Engineer: The target is a peptidase S24/S26A/S26B/S26C domain-containing protein from Gammaproteobacteria: MDLNQALIRHPSATFILIAAGESMIDAGIHPGDKLIVDRSVEAVDGKIVIAALEGELTVKRLSRKANRVQLLPANPKFKSIDITEDSEMVIWGVVMNIIHTPS

The starting nanobody, numbered sequentially along its chain, is: QVQLQESGGGLVQAGGSLRLSCAASGRTFSLNSMGWFRQAPGKEREFVATIDLLIGLTYYTDSVKGRFTISRDNAKNTVYLQMNSLKPDDTAVYYCAASTNTYRPLRSLSYASYWGQGTQVTVSS

Folding the sequences together gives this model.
């Protein structure tokens, strides 16, 4: 089995980003990690997503409960973000894999 | 490239309902949102409703809130606009639009990347 077959389900809808920042450390995402992101996967409650929020890229866990949408960090130093109809958010895709390169 | 095909327009009496459909084909994975704009005679094209294709968040212009509902079927690459309690002021050509903009939702003409040909909706009193 090659790594592409193991990690990439939809090649035409998949891209890689390099994580920056520390807001998702408790979900196992550290600065410098490679994130495999799939645009064909629906962003449902509990998924880790790449979003442009007010023009800034962020990695967060999506919370969709009743009539409330939030972006949740996995780090107590960071605050949750409420998404309202006045928010400008574009979802880039769902994080499917985290690749940490040991130093 | 993406192509958009609208359907579902027509003539309806005030208080009636119509459902518009817009099917996208081509490189649809590049799309972030799809929506509807409308243009009444002698007026500029204006935003009506949009839906994010990945998370399903919806946005509406104030004059249609509570009456119109945008929805999606990602398996068919299709969005729908259910228009209820129609008023003569809703008479317009309705255009489907799609956006590849990675930072702004499709709430302005300037963010549209692709347009359909338009479908006429006429609401008689």
């Amino acid at each position: 089995m090659d790594l592409n077959q193991a990690l990439i389900r939809h090649p035409s809808a998949t891209f890689i980003l390099i994580a920056a920042g520390e807001s998702m450390i408790d979900a196992g995402i550290h600065p410098g990690d490679k994130l495999i992101v799939d645009r064909s996967v629906e962003a449902v409650d509990g998924k880790i997503v790449i979003a442009a929020l007010e023009g800034e890229l962020t990695v967060k866990r999506l919370s969709r409960k009743a009539n409330r949408v939030q972006l949740l960090p996995a780090n107590p130093k960071f605050k949750s973000i409420d998404i309202t109809e006045d928010s400008e958010m574009v979802i880039w895709g769902v994080v499917m894999n985290i690749i940490h390169t040991p130093s | 490239q993406v192509q958009l095909q609208e359907s579902g327009g027509g003539l309806v009496q005030a208080g009636g309902s119509l459902r518009l459909s817009c099917a996208a084909s081509g490189r649809t994975f590049s799309l972030n949102s799809m929506g509807w704009f409308r243009q009444a005679p002698g007026k500029e094209r204006e935003f009506v409703a949009t839906i994010d294709l990945l998370i399903g968040l919806t946005y509406y212009t104030d004059s249609v809130k509570g009456r119109f509902t945008i929805s999606r079927d990602n398996a068919k690459n299709t969005v729908y606009l259910q228009m209820n309690s129609l008023k003569p002021d809703d008479t317009a050509v309705y255009y489907c639009a799609a956006s590849t903009n990675t930072y702004r939702p499709l709430r302005s003409l300037s963010y549209a990347s692709y347009w359909g040909q338009g479908t006429q909706v006429t609401v008689s009193s």

Analyst: All structures and binding effects here are predicted rather than measured.

Engineer: What do p.Phe29Ile in the binder's CDR1 and p.Thr102Pro and p.Tyr103Leu in CDR3 do together?

Analyst: Predicted affinity increases, making this the running best. Ile29 keeps phenylalanine's contacts with target Ala13 and Arg39 and adds Ser40. Leu103 still packs against target Ala52, Gly55 and Leu57 but loses Trp92, while Pro102, lacking a backbone NH, gives up threonine's hydrogen bond to Trp92. Binder Asp52 gains a bond to target Ile91. No single substitution can be credited.

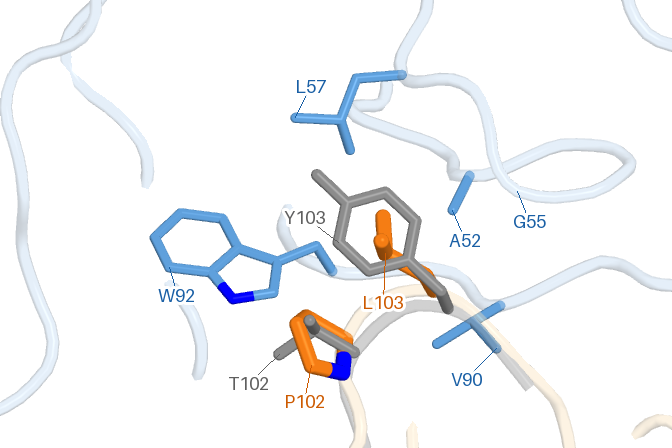
Positions of p.Tyr103Leu and p.Thr102Pro near target Ala52, Leu57 and Trp92, with old side chains gray, new ones orange and target residues blue. Throughout, dashed lines are the polar contacts of just the one model drawn; the text goes by what most predictions agree on, which may be fewer bonds.

Engineer: And adding p.Asp52Ser and p.Tyr59Phe in CDR2?

Analyst: The pair is expected to enhance affinity, and both carry forward. Ser52 drops aspartate's hydrogen bond to the target's Ile91 backbone, but Phe59 packs against target Glu85, which tyrosine only grazed. Shedding polar groups may make this surface easier to bury.

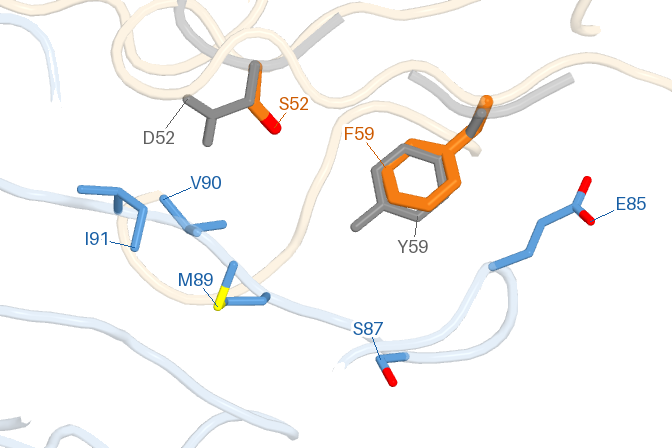
Substitutions p.Tyr59Phe and p.Asp52Ser beside target Glu85, Met89 and Ile91.

Engineer: What about p.Leu54Pro in CDR2 with p.Leu103Tyr?

Analyst: This mutant is far less likely to bind, by the model, and has no reliable placement. In the running best, Leu54 packs against target Arg39, Ile91 and Gly93 and makes a backbone hydrogen bond with Ala43. Proline could disrupt that backbone pairing, though the restored Tyr103 may contribute.

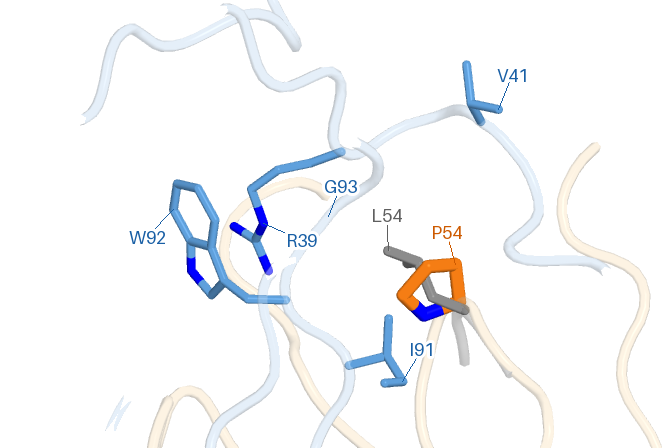
Substitution p.Leu54Pro near target Arg39, Ile91 and Gly93.

Engineer: How do p.Ile29Trp and p.Ser30Gln fare in CDR1?

Analyst: Predicted affinity is essentially unchanged, so neither is kept. Trp29 lies against target Ser12, Ala13 and Phe15 but gives up Arg39 and Ser40, apparently an even trade. Gln30, like serine, only brushes Arg39.

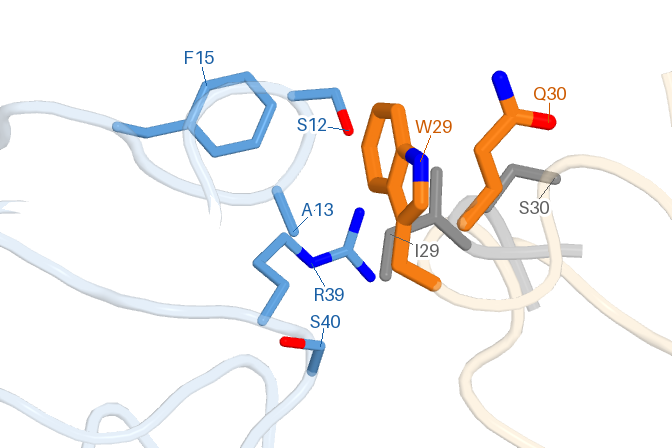
Substitutions p.Ile29Trp and p.Ser30Gln beside target Ala13, Phe15 and Arg39.

Engineer: What happens with p.Arg107Lys in CDR3?

Analyst: The complex is predicted to be about as stable, and arginine stays. Lysine swaps a hydrogen bond to the target's Glu85 backbone for a salt bridge with Glu88, while binder Lys65 loses its bridge to Glu85. Either positive side chain seems to suit this acidic loop.

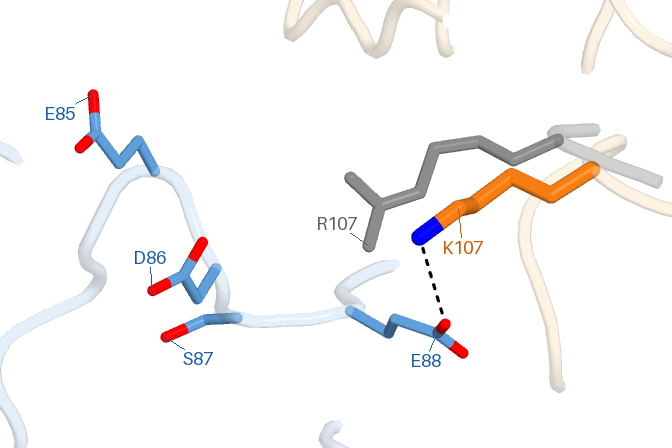
Substitution p.Arg107Lys at the target loop from Glu85 to Glu88.

Engineer: And p.Leu103Val?

Analyst: That is expected to reduce affinity. Leucine packs against target Gly55 and Leu57, whereas valine touches Ala52 and Gly55. The shorter side chain probably cannot reach the target's hydrophobic Leu57.

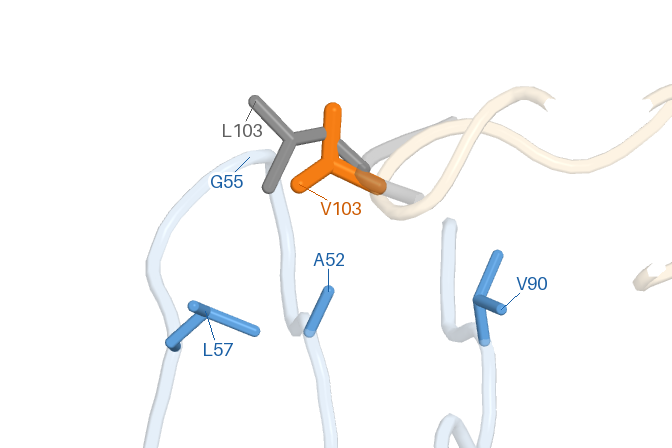
Substitution p.Leu103Val among target Ala52, Gly55 and Leu57.

Engineer: What about p.Ile55Thr in CDR2 with p.Leu103Phe?

Analyst: Together they are predicted to destabilize the complex greatly, leaving no dependable binding position. Ile55 packs against target Leu62 and Ile91, with its backbone bonded to Arg64. Threonine would put a hydroxyl into that nonpolar patch, but its effect cannot be separated from that of Phe103.

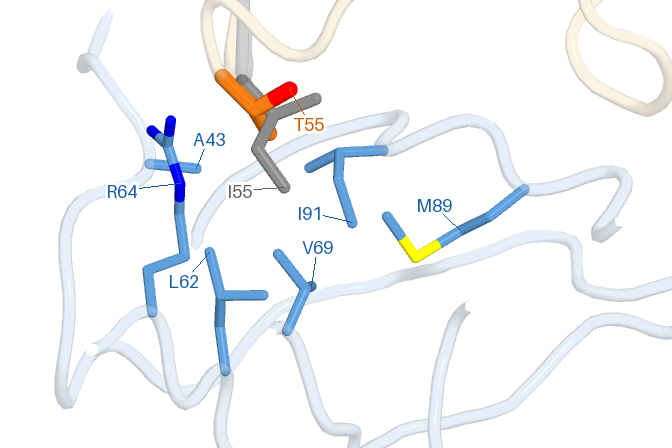
Substitution p.Ile55Thr near target Leu62, Arg64 and Ile91.

Engineer: How does p.Ser52Asn with p.Leu54Lys compare?

Analyst: Predicted affinity decreases sharply. Lys54 bonds to the target's Arg39 backbone but brings like charges together, and leucine's Ile91 packing and Ala43 bond disappear. Binder Ile29 also loses its bond to Arg39, while Asn52 merely skims the target's Met89 to Ile91. Repulsion and lost packing are plausible causes.

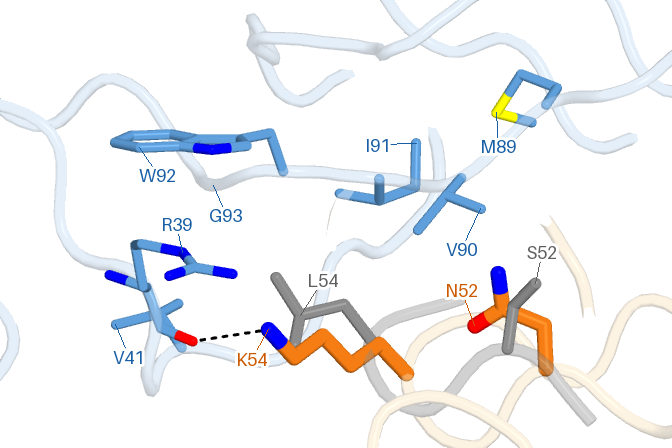
Substitutions p.Leu54Lys and p.Ser52Asn near target Arg39, Val90 and Ile91.

Engineer: What of p.Leu54Arg, p.Gly56Ile and p.Pro102Glu together?

Analyst: By the model, binding becomes much less likely, with no trustworthy arrangement to inspect. Binder Gly56 and Pro102 had only glancing contacts, whereas Leu54 was closely engaged. Arginine there could repel target Arg39, although any of the three might be responsible.

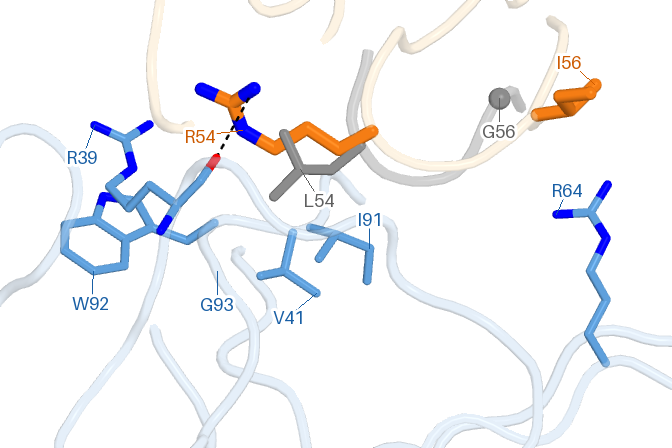
Substitutions p.Leu54Arg and p.Gly56Ile near target Arg39, Arg64 and Ile91.

Engineer: And p.Ile29Phe, p.Leu31Phe and p.Gly56Glu?

Analyst: They are predicted to destabilize the complex. Neither phenylalanine holds a steady contact, so isoleucine's hold on target Ala13, Arg39 and Ser40 is gone. Glu56 sits near target Glu42, which loses its salt bridge with binder Arg72. Since Phe29 did make contact in the starting design, its detachment may reflect the accompanying substitutions.

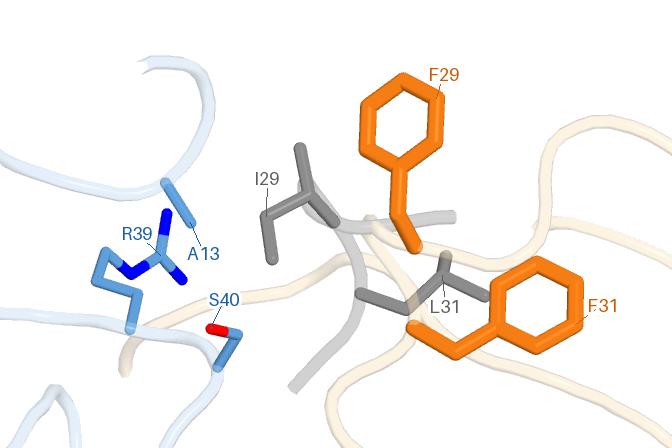
Substitutions p.Ile29Phe and p.Leu31Phe near target Ala13, Arg39 and Ser40.

Engineer: What does p.Thr100Ser do in CDR3?

Analyst: It is expected to enhance affinity and joins the running best. Neither threonine nor serine makes steady contact with the target, so contacts don't explain the gain.

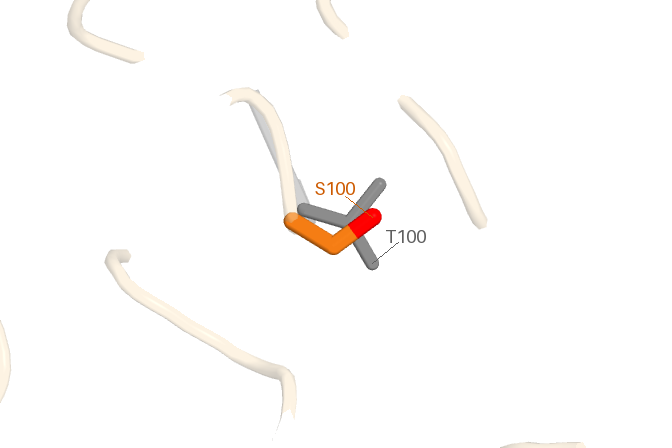
Substitution p.Thr100Ser, with no target residue close enough to draw.

Engineer: What about p.Leu31Asn with p.Arg104Leu and p.Pro105Phe in CDR3?

Analyst: A large decrease in affinity is predicted, and the binder cannot be placed with confidence. Leu31 only grazed the target, but Arg104 formed a salt bridge with target Glu88, and Pro105 packed against Glu88 and Val90. Replacing both neighbours may undo that grip, though no substitution is isolated.

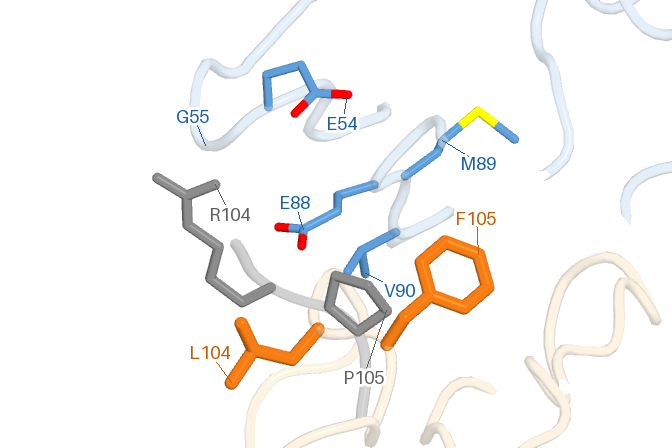
Substitutions p.Pro105Phe and p.Arg104Leu, overlaid on the earlier design's pose, near target Glu88 and Val90.

Engineer: And p.Pro105Val alone?

Analyst: This mutant is less likely to bind, by the model. Valine gains a backbone hydrogen bond to target Glu88 but loses Val90. Binder Phe59 also leaves target Glu85, and Arg107 loses its bonds to the Glu85 and Ser87 backbones. Proline's rigid ring may keep the loop in position.

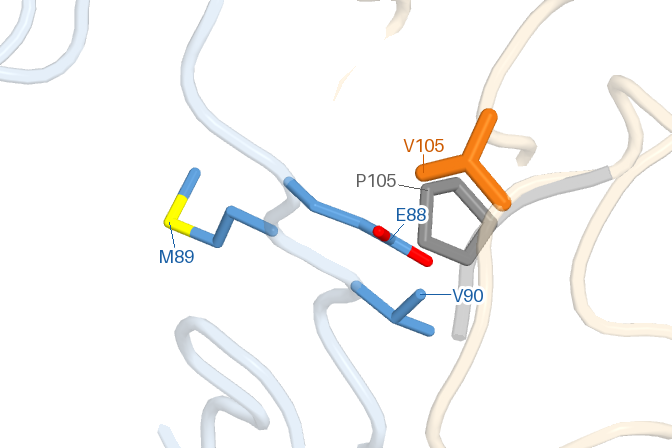
Substitution p.Pro105Val beside target Glu88, Met89 and Val90.

Engineer: What do p.Ser30Trp, p.Leu57Trp in CDR2 and p.Pro102Phe bring?

Analyst: Predicted affinity decreases. Trp30 packs against target Phe15 and Arg39, and Trp57 adds target Ile83 and Met89 to leucine's Val69 contact. Phe102 packs against target Arg39 and Trp92, with a backbone bond to the latter. All three touch more of the target, so contacts leave the decline unexplained.

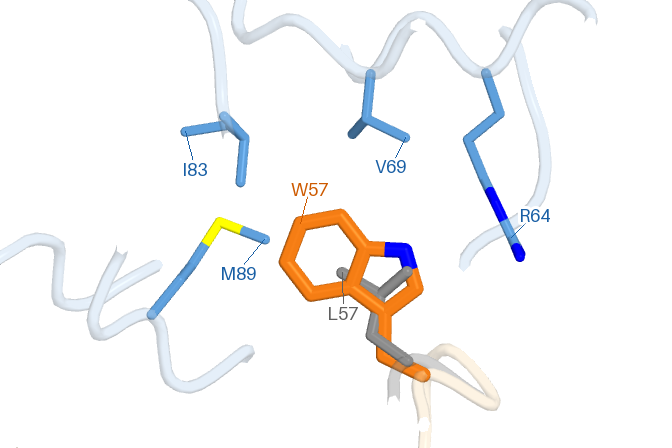
Substitution p.Leu57Trp near target Val69, Ile83 and Met89.

Engineer: How about p.Leu31Lys with p.Leu54Phe?

Analyst: The pair is expected to reduce affinity severely, and no credible binding position emerges. Lys31 would bring positive charge near target Arg39, which leucine brushed. Phe54 stays hydrophobic, but its ring may fit poorly between target Ala43 and Ile91. Either could be the cause.

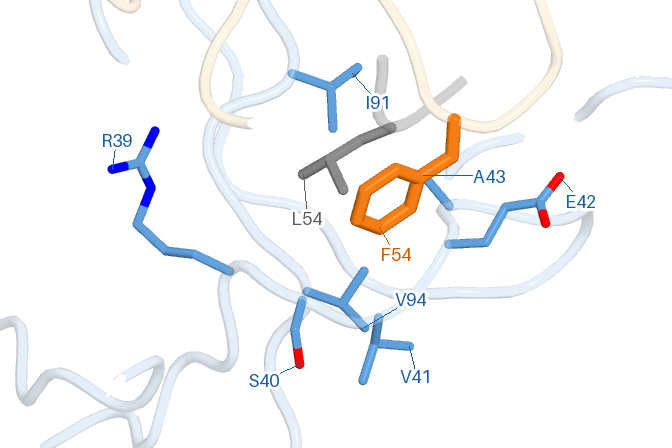
Substitution p.Leu54Phe, overlaid on the earlier design's pose, near target Arg39, Ala43 and Ile91.

Engineer: What does the reversion p.Phe59Tyr do?

Analyst: It is predicted to destabilize the complex. Tyrosine trades packing against target Glu85 for hydrogen bonds to the Ser87 and Met89 backbones, while binder Arg107 loses its bonds to Glu85 and Ser87. The hydroxyl may compete with arginine for this loop. This isolates phenylalanine's advantage, at least in the running best.

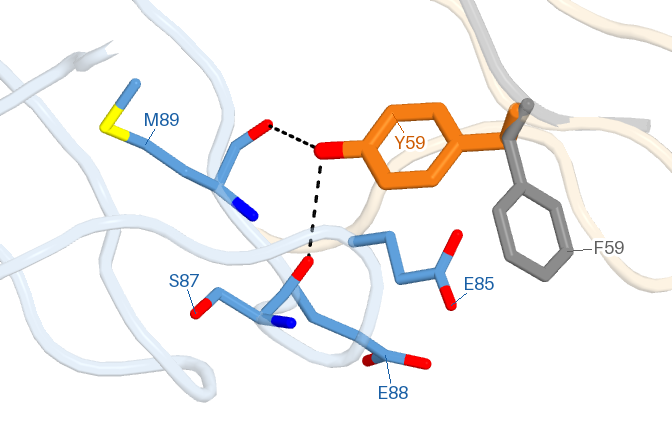
Substitution p.Phe59Tyr beside target Glu85, Ser87 and Met89.

Engineer: And p.Pro105Met?

Analyst: Affinity is predicted to decrease. Methionine bonds through its backbone to target Glu88 and packs against Glu88 and Met89, but leaves Val90. Binder Lys65 loses its salt bridge with target Glu85, and Arg107 loses both backbone bonds. As with valine, the new hydrogen bond seems not to repay those losses.

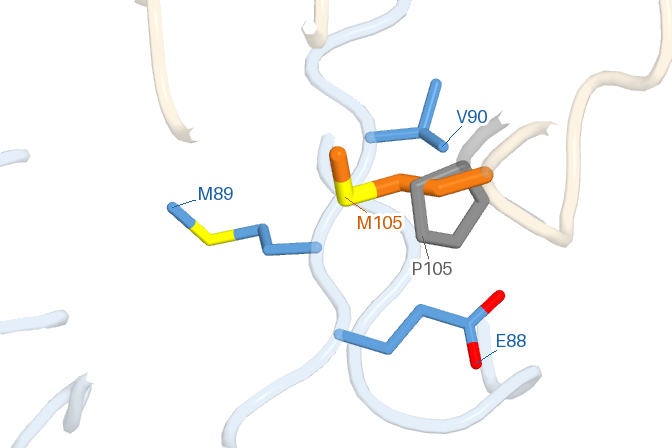
Substitution p.Pro105Met beside target Glu88, Met89 and Val90.

Engineer: Which design is best overall?

Analyst: The one carrying p.Phe29Ile, p.Asp52Ser, p.Tyr59Phe, p.Thr100Ser, p.Thr102Pro and p.Tyr103Leu. By the model it is far more likely to bind than the start, although confidence in its interface is only moderate.

Its sequence is: QVQLQESGGGLVQAGGSLRLSCAASGRTISLNSMGWFRQAPGKEREFVATISLLIGLTFYTDSVKGRFTISRDNAKNTVYLQMNSLKPDDTAVYYCAASSNPLRPLRSLSYASYWGQGTQVTVSS

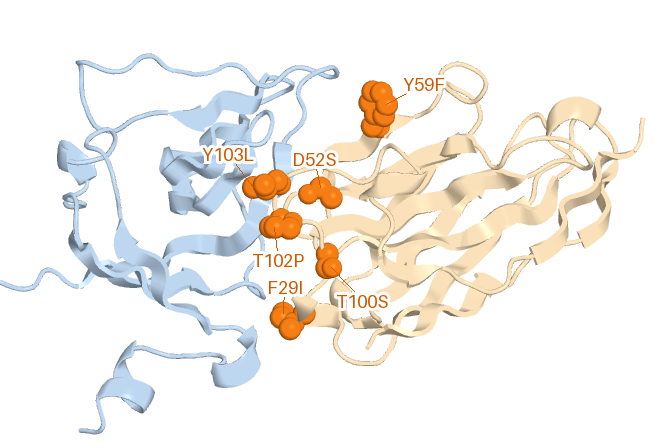
The final complex, with the target pale blue, the binder pale orange and side chains that differ from the start as orange spheres.

Engineer: What does this target want from a binder?

Analyst: The predictions favor medium-sized aliphatic side chains on its nonpolar patches: binder Leu54 and Ile55 against target Ile91 and Leu62, with backbone bonds to Ala43 and Arg64, and Leu103 reaching target Leu57. Every mutant replacing Leu54 or Ile55 fares far worse, though each carries other substitutions. Binder Ile29 and Asn32 hold target Arg39, with tryptophan apparently tolerated at 29.

At the target's acidic loop from Glu85 to Glu88, the predictions favor positive partners in binder Lys65, Arg104 and either arginine or lysine at 107, supported by Phe59 and Pro105. Binder Arg72 similarly pairs with target Glu42, and serine beats threonine at binder position 100 without a steady contact.

They argue against shortening binder Leu103, replacing Pro105 or restoring the hydroxyl at 59. More tentatively, they disfavor positive charge near target Arg39, negative charge near Glu42, and adding several bulky aromatics, even when these touch more of the target.